# An antibody at the helix and strand of a bacterial monooxygenase

Picture a glutamate near the end of a helix, its negative charge facing an antibody. Beyond it, the chain turns through a loop with two prolines and runs into a strand. This is our site, on a bacterial antibiotic biosynthesis monooxygenase.

The target: MSYGLQVTLEAKDGRQEDLAQFLRDSLTPVLGEPGTTTWYSYRITDSLFGIYDTFPDEAARDAHLSGEVATALQGAAGEFLAGPPTVRKVDIIAAKAAG

The starting antibody Fv: VH: QVQLQESGPGLVKPSETLSLTCTVSGGSISNRLYDWGWIRQPPGKGLEWIGSIDSGGSTDYNPSLKSRVTISVDTSKNQFSLKMNSMTAADTAVYYCARVDFVWYGTDTGTLQKYFAYWGQGTLVTVSS VL: QSALTQPPSVSGAPGQRVAISCTGSSANIGALTAVHWYQQLPRTAPKLLIYGTTKRASGVPDRFSGSQSGTSASLVITGLQPEDEADYFCQSQKAGTWILVFGTGTKVTVL

A model of the two together, with the target as the first chain:
Amino acid sequence: MSYGLQVTLEAKDGRQEDLAQFLRDSLTPVLGEPGTTTWYSYRITDSLFGIYDTFPDEAARDAHLSGEVATALQGAAGEFLAGPPTVRKVDIIAAKAAG
Amino acid sequence: QVQLQESGPGLVKPSETLSLTCTVSGGSISNRLYDWGWIRQPPGKGLEWIGSIDSGGSTDYNPSLKSRVTISVDTSKNQFSLKMNSMTAADTAVYYCARVDFVWYGTDTGTLQKYFAYWGQGTLVTVSS
Amino acid sequence: QSALTQPPSVSGAPGQRVAISCTGSSANIGALTAVHWYQQLPRTAPKLLIYGTTKRASGVPDRFSGSQSGTSASLVITGLQPEDEADYFCQSQKAGTWILVFGTGTKVTVL
């Protein structure tokens, strides 16, 4: 049983590439999080972005939500986002990973 | 501990521009974790959010005031400022500056919420001929 | 603009419990919007009391508590003290935006 987060982010006009760069830079601290099993950040449209990540249990997901990456997103939100990010908790039904 | 102090003229003539400055001490206005806000309170009345600014200069304004408000930041002086054009008697109020903090809120779906963690003492601005 | 609605006044004797309601549209109070509370003593600046609906600011006694249900939030003061006589304001954020909205304010009188 795996737990996930689905995050939606909308960039302010003129800040799209700043948000993209913030998401690229976020990989480094994420790699230091043993409780974050997978992590994807992605662009949907010019201004709409997302993050999808997975965790082995609720404690690991809660730790990620209060961790260094989440704190950095809070700082970026005031600067780069047109409105507050939306974060949805997900229960993973099925997954395929390359070995 | 962070402290905020408003400064500016206490009397403004009708139709003129209000200009206020908030000086931040005990913390840095460059800290990206916080926004900085202006709130006003007409005598005997409630609180009205005017607007907020982040350390990089990005602003959000109360829609009812947006057409005549400009908020700016000067990181080298650790200050942020409010300009409000076309002042009328209805704009007579105590003006507060404040540090804006963030908190995550929600259970299954969450989002980021802003609140005012620290306030200045306020400065009365009277609009009178 | 659109304000959150609070009763103009509530009163209680020392040691009693008082409750202050804060009601808004579903856009201003709901599952994705926290409610924060401020205390304003006479002729002073507001001071943060409760944030994130239930969390007490540093130094705030535990006789102050907050809750939220549906489109309404509540601040409860138990063990009412004379120094609690003040104006109390709620504040929220309009869903999906960075727009901040204050309540109309409630005067608490200690009898």

HC and LC mark the antibody's heavy and light chains, each numbered sequentially rather than by an antibody scheme. Every structure and binding effect here is computed, with nothing measured at the bench. A script picks the changes, and we compare each design with the current lead, initially the starting antibody.

## 1. HC W104T

We begin in CDR-H3, where HC W104 lies against target L73, P85 and V87. So here's the deal with the threonine variant: it is predicted to bind far worse, and no reliable binding pose emerges. Threonine is probably too small to cover a hydrophobic patch spanning helix, loop and strand.

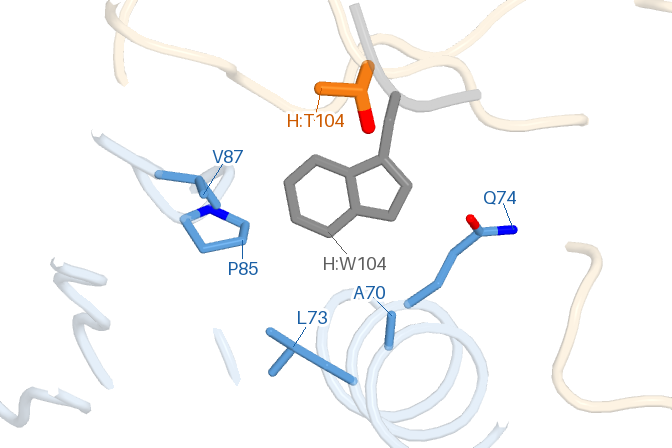
HC W104T near target L73, P85 and V87, with the old side chain gray, the new one orange and target residues blue. In every panel, a dashed line is a polar contact in that particular model; some don't hold up in repeat predictions, and the text doesn't count them.

## 2. HC F102W

HC F102, also in CDR-H3, rests on target Q74 in the helix. The complex bearing tryptophan here is likely looser than with the current lead. The larger ring keeps Q74 and reaches target A77, while HC S58 gains a hydrogen bond to the target G78 backbone. Those added contacts don't explain the setback.

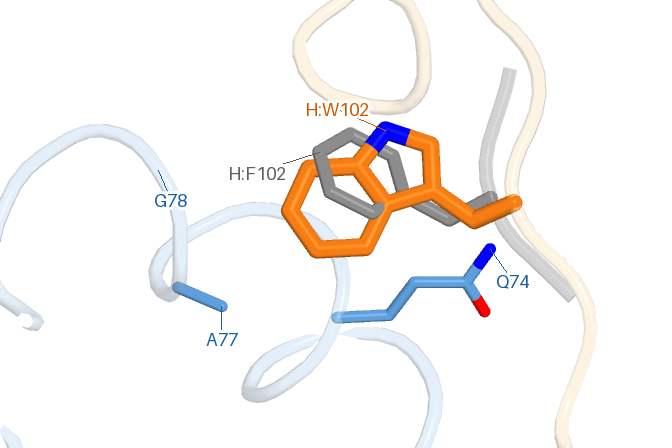
HC F102W beside target Q74, A77 and G78.

## 3. HC T111M

In the same loop, HC T111 hydrogen-bonds to the backbone of target P85. With methionine, the antibody likely ranks far below the current lead as a binder. Its position on the target becomes uncertain, plausibly because a long side chain without a hydroxyl cannot replace that short polar link.

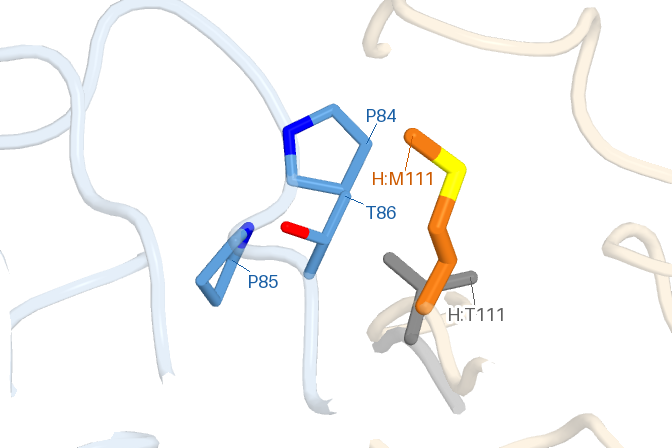
HC T111M beside target P84, P85 and T86.

## 4. HC D54N, G56S and T107S

In CDR-H2, HC D54 touches target E79 and hydrogen-bonds to its backbone, while HC G56 has no steady partner. HC T107, in CDR-H3, grazes target K89. Should these changes be adopted, we expect the target to be held more tightly, so this becomes the current lead.

HC N54 bonds to the target G78 backbone and still touches E79, which HC S56 now contacts and hydrogen-bonds to. HC S107 makes no lasting contact, and the HC T59 backbone gains a bond to target K12. Removing a negative charge and adding a hydroxyl beside a glutamate makes chemical sense, but we cannot credit any one change.

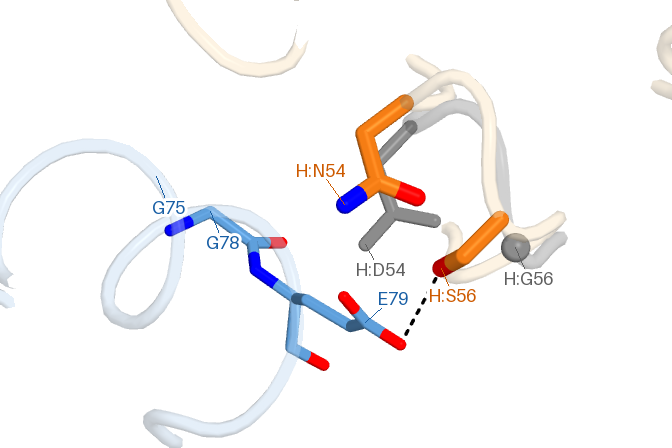
HC D54N and G56S near target G75, G78 and E79.

## 5. HC S58D

HC S58, in CDR-H2, hydrogen-bonds to target K12 and the backbone of target E79, and nestles against that glutamate. It seems from the prediction that the aspartate variant binds much less strongly than the current lead.

It forms a salt bridge with target R15 but gives up serine's hydrogen bonds. HC T59 also loses target K12, and HC L33 loses target T71. A carboxylate still pressed against E79 may cost more than the salt bridge returns.

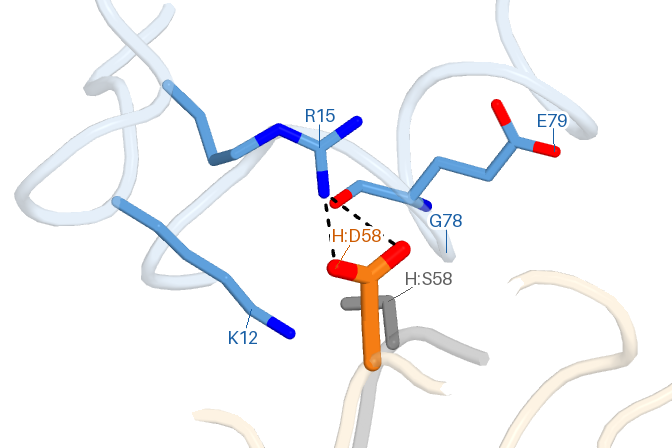
HC S58D among target K12, R15, G78 and E79.

## 6. HC D108M

HC D108, in CDR-H3, pairs backbone to backbone with target K89 on the strand. Here's the deal with methionine: predicted binding is about the same, and the lead stands. The hydrogen bond survives, and the new side chain leans on K89. A backbone link probably leaves some freedom in the side chain.

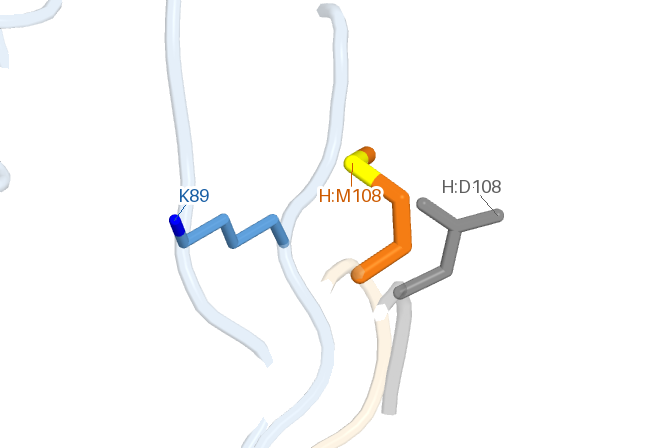
HC D108M beside target K89.

## 7. HC F102Y

Back to HC F102 and its contact with target Q74. The complex bearing tyrosine is likely no different in strength, so we keep phenylalanine. Tyrosine still rests on Q74, though HC L33 leaves target T71. This position seems to suit a six-membered ring better than tryptophan's double ring.

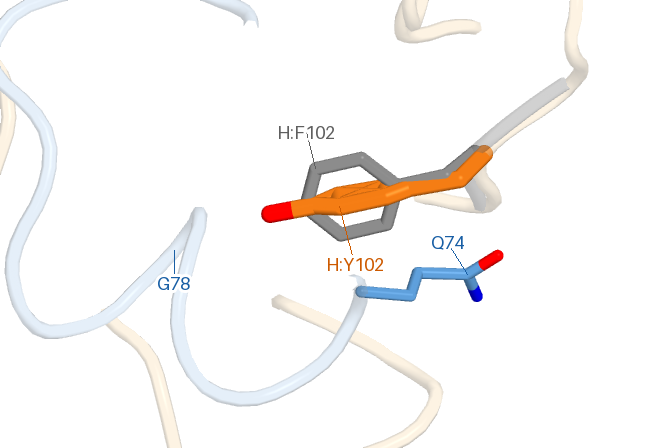
HC F102Y beside target Q74 and G78.

## 8. HC S56F, D60G and G110E

In CDR-H2, HC S56 touches and hydrogen-bonds to target E79, and HC D60 forms a salt bridge with target K12. In CDR-H3, HC G110 pairs with the target V87 backbone. With all three replaced, the antibody likely ranks below the current lead as a binder.

HC F56 only touches E79, HC G60 has no salt bridge, and HC E110 keeps the backbone pairing. HC T109 and T111 gain contacts, but HC N54, T59 and D108 lose hydrogen bonds. The lost polar links may be responsible, though the changes cannot be separated.

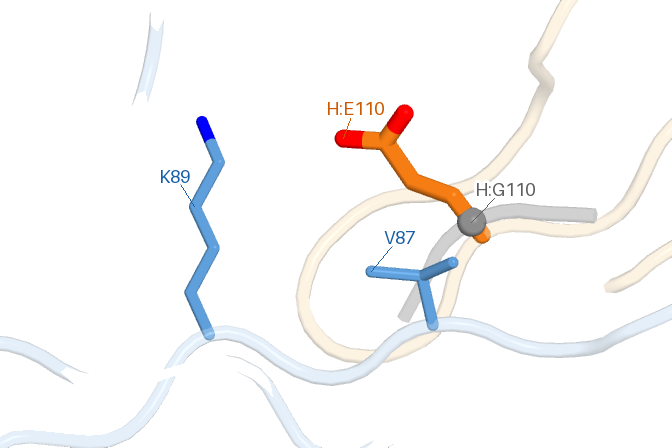
HC G110E near target V87 and K89.

## 9. HC D35R and L112F, LC T97V

HC L112, in CDR-H3, sits against target Q74 and P85. HC D35, in CDR-H1, only brushes target G78, as LC T97 in CDR-L3 does the target's A82 to P84 loop. Should this set be adopted, the target is predicted to be held far more weakly.

HC F112 keeps Q74 but loses P85, while HC R35 and LC V97 remain marginal. LC W98 gains contacts, yet CDR-H2 loses links to target K12, G78 and E79. Added bulk may unseat the loops, with no single change clearly responsible.

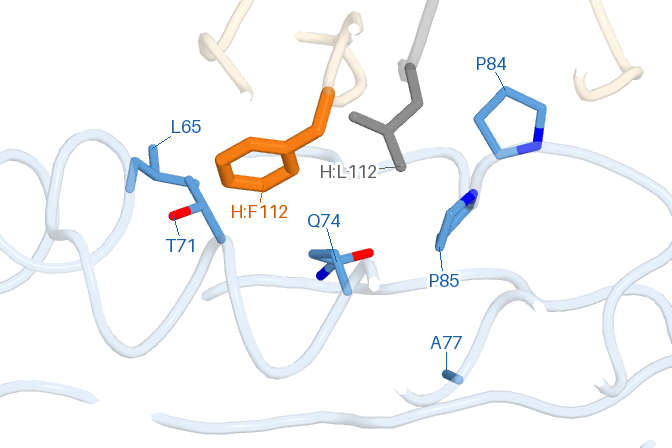
HC L112F near target Q74, P85 and their neighbors.

## 10. HC L33P, F102W and D108G

HC L33, in CDR-H1, contacts target T71, HC F102 contacts target Q74, and HC D108 pairs with the target K89 backbone. In the prediction, this variant seems to bind much less strongly than the current lead.

HC P33 merely skims Q74, HC W102 shifts to target A77, and HC G108 keeps the pairing. HC W104 loses target P85, and CDR-H2 loses contacts with target G78 and E79. F102W was already unfavorable alone, and proline and glycine may also reshape their loops.

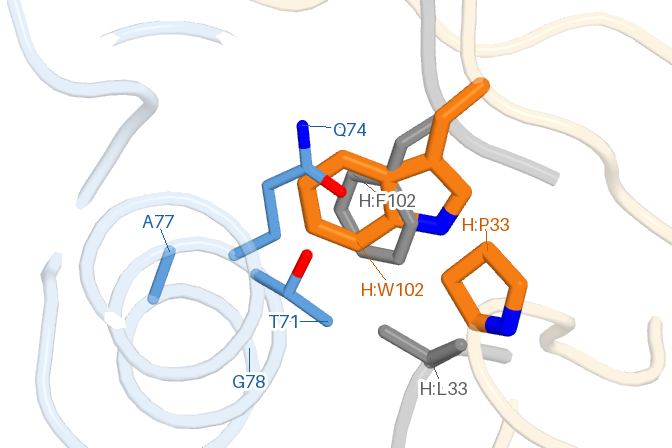
HC F102W and L33P near target T71, Q74, A77 and G78.

## 11. HC G110L

HC G110 meets target V87 through a backbone hydrogen bond. So here's the deal with leucine: it is predicted to bind better, and becomes the current lead. The bond remains, the side chain reaches target L65, and LC W98 gains target P85. Leucine probably fills hydrophobic space that glycine leaves empty.

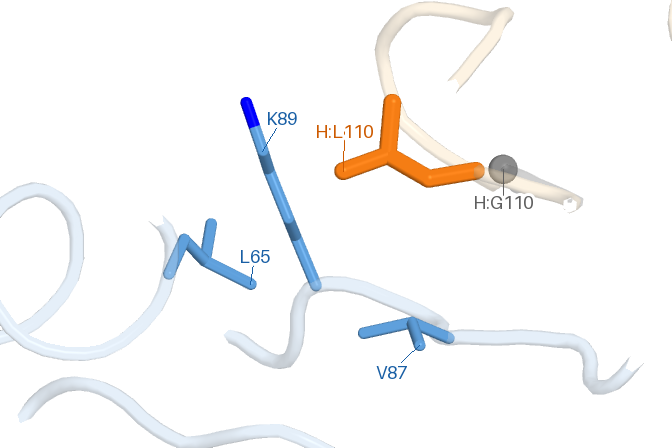
HC G110L near target L65, V87 and K89.

## 12. LC W98F

LC W98, in CDR-L3, covers target A77 and A82 through P85, and hydrogen-bonds to the target L81 backbone. The complex bearing phenylalanine is likely looser than with the current lead. The smaller ring touches L81 through P84 but loses A77, P85 and the hydrogen bond. Tryptophan's breadth and ring NH may both matter.

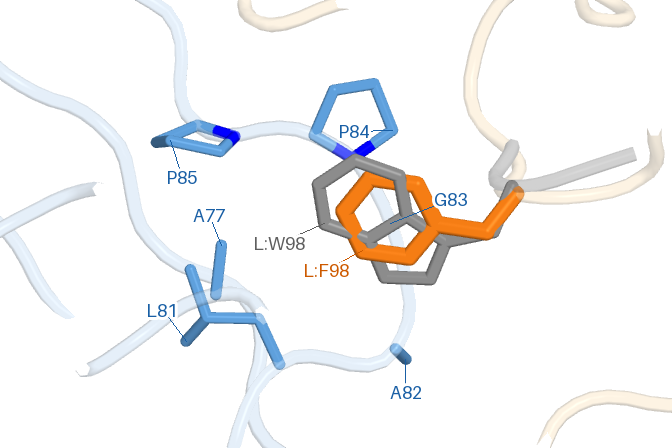
LC W98F against target A77 and L81 through P85.

## 13. HC R32V, L33Y and T111Y

HC R32, in CDR-H1, forms a salt bridge with target E79. HC L33 touches target T71, and HC T111 bonds to the target P85 backbone. With these changes, the antibody likely ranks far below the current lead as a binder.

HC V32 just grazes target G75, HC Y33 keeps T71, and HC Y111 trades its hydrogen bond for contact with target T86. HC S56 also leaves E79. Losing the salt bridge and the threonine's bond could each contribute, the latter echoing T111M.

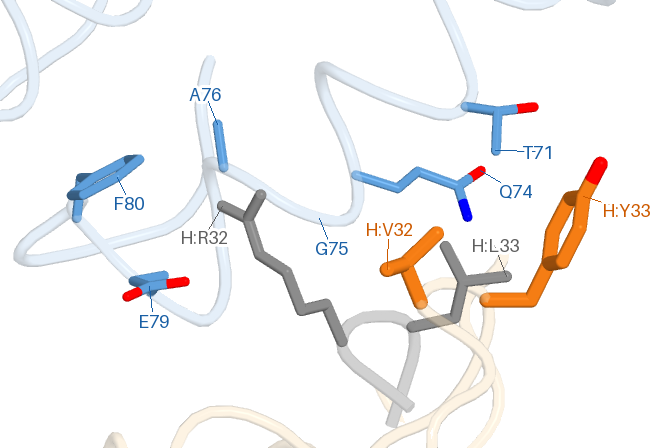
HC R32V and L33Y near target T71, Q74 and E79.

## 14. HC T59E and T109W, LC G96W

HC T59, in CDR-H2, bonds through its backbone to target K12, and HC T109, in CDR-H3, lies on target R88. LC G96, in CDR-L3, brushes target G83 and P84. Should these changes be adopted, we expect the target to be held more weakly.

The K12 and R88 contacts persist, both tryptophans reach target T86, and HC S58 gains a bond to the target G78 backbone. The contacts offer no clear explanation.

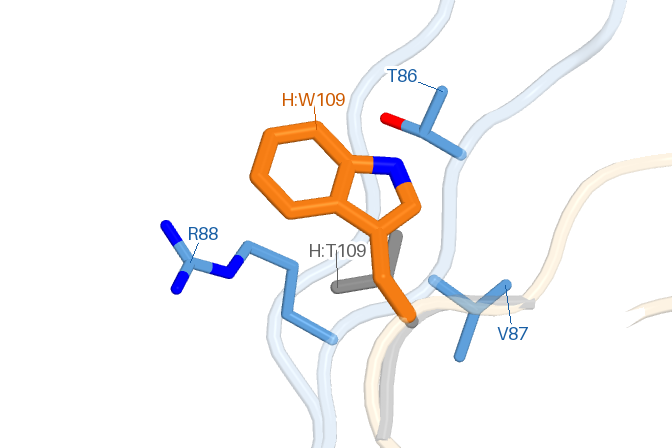
HC T109W beside target T86, V87 and R88.

## 15. LC T54N, G96N and W98F

LC T54, in CDR-L2, has no steady target contact, and LC G96 skims target G83 and P84. LC W98 covers that loop and bonds to the target L81 backbone. It seems from the prediction that this variant binds less strongly than the current lead.

Neither asparagine adds a contact, and LC F98 again loses the hydrogen bond, along with target A77 and P85. Since W98F is unfavorable alone, it is the likeliest cause.

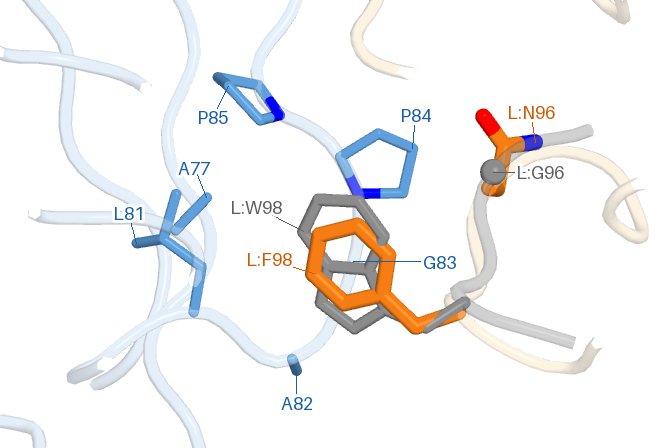
LC W98F and G96N near target A77 and L81 through P85.

## What this target wants

The best design overall is design 11, carrying HC D54N, G56S, T107S and G110L. It is predicted to bind far better than the start, with a confidently modelled interface.

Its sequence: VH: QVQLQESGPGLVKPSETLSLTCTVSGGSISNRLYDWGWIRQPPGKGLEWIGSINSSGSTDYNPSLKSRVTISVDTSKNQFSLKMNSMTAADTAVYYCARVDFVWYGSDTLTLQKYFAYWGQGTLVTVSS VL: QSALTQPPSVSGAPGQRVAISCTGSSANIGALTAVHWYQQLPRTAPKLLIYGTTKRASGVPDRFSGSQSGTSASLVITGLQPEDEADYFCQSQKAGTWILVFGTGTKVTVL

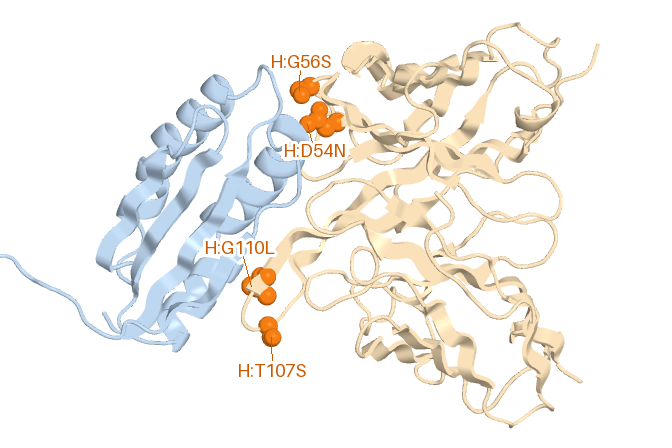
The whole final complex, with the target pale blue, the antibody pale orange and side chains that differ from the start as orange spheres.

The predictions favor broad hydrophobic cover: tryptophan at HC 104 over target L73, P85 and V87, tryptophan at LC 98 over the proline loop, and leucine at HC 110 against target L65. Target Q74 suits phenylalanine or tyrosine at HC 102, alongside HC L112. Along the target strand, they favor keeping the backbone pairing and a small hydrogen-bonding threonine at HC 111, while HC 108 tolerates methionine.

Around target E79, they favor small, neutral polar residues at HC 54, 56 and 58. The best design also keeps the salt bridges from HC R32 to target E79 and HC D60 to target K12, though neither is tested alone.

The predictions argue against shrinking either tryptophan, placing an acid at HC 58, or adding bulk at HC 111 or a double ring at HC 102. Extra contacts alone do not guarantee tighter predicted binding.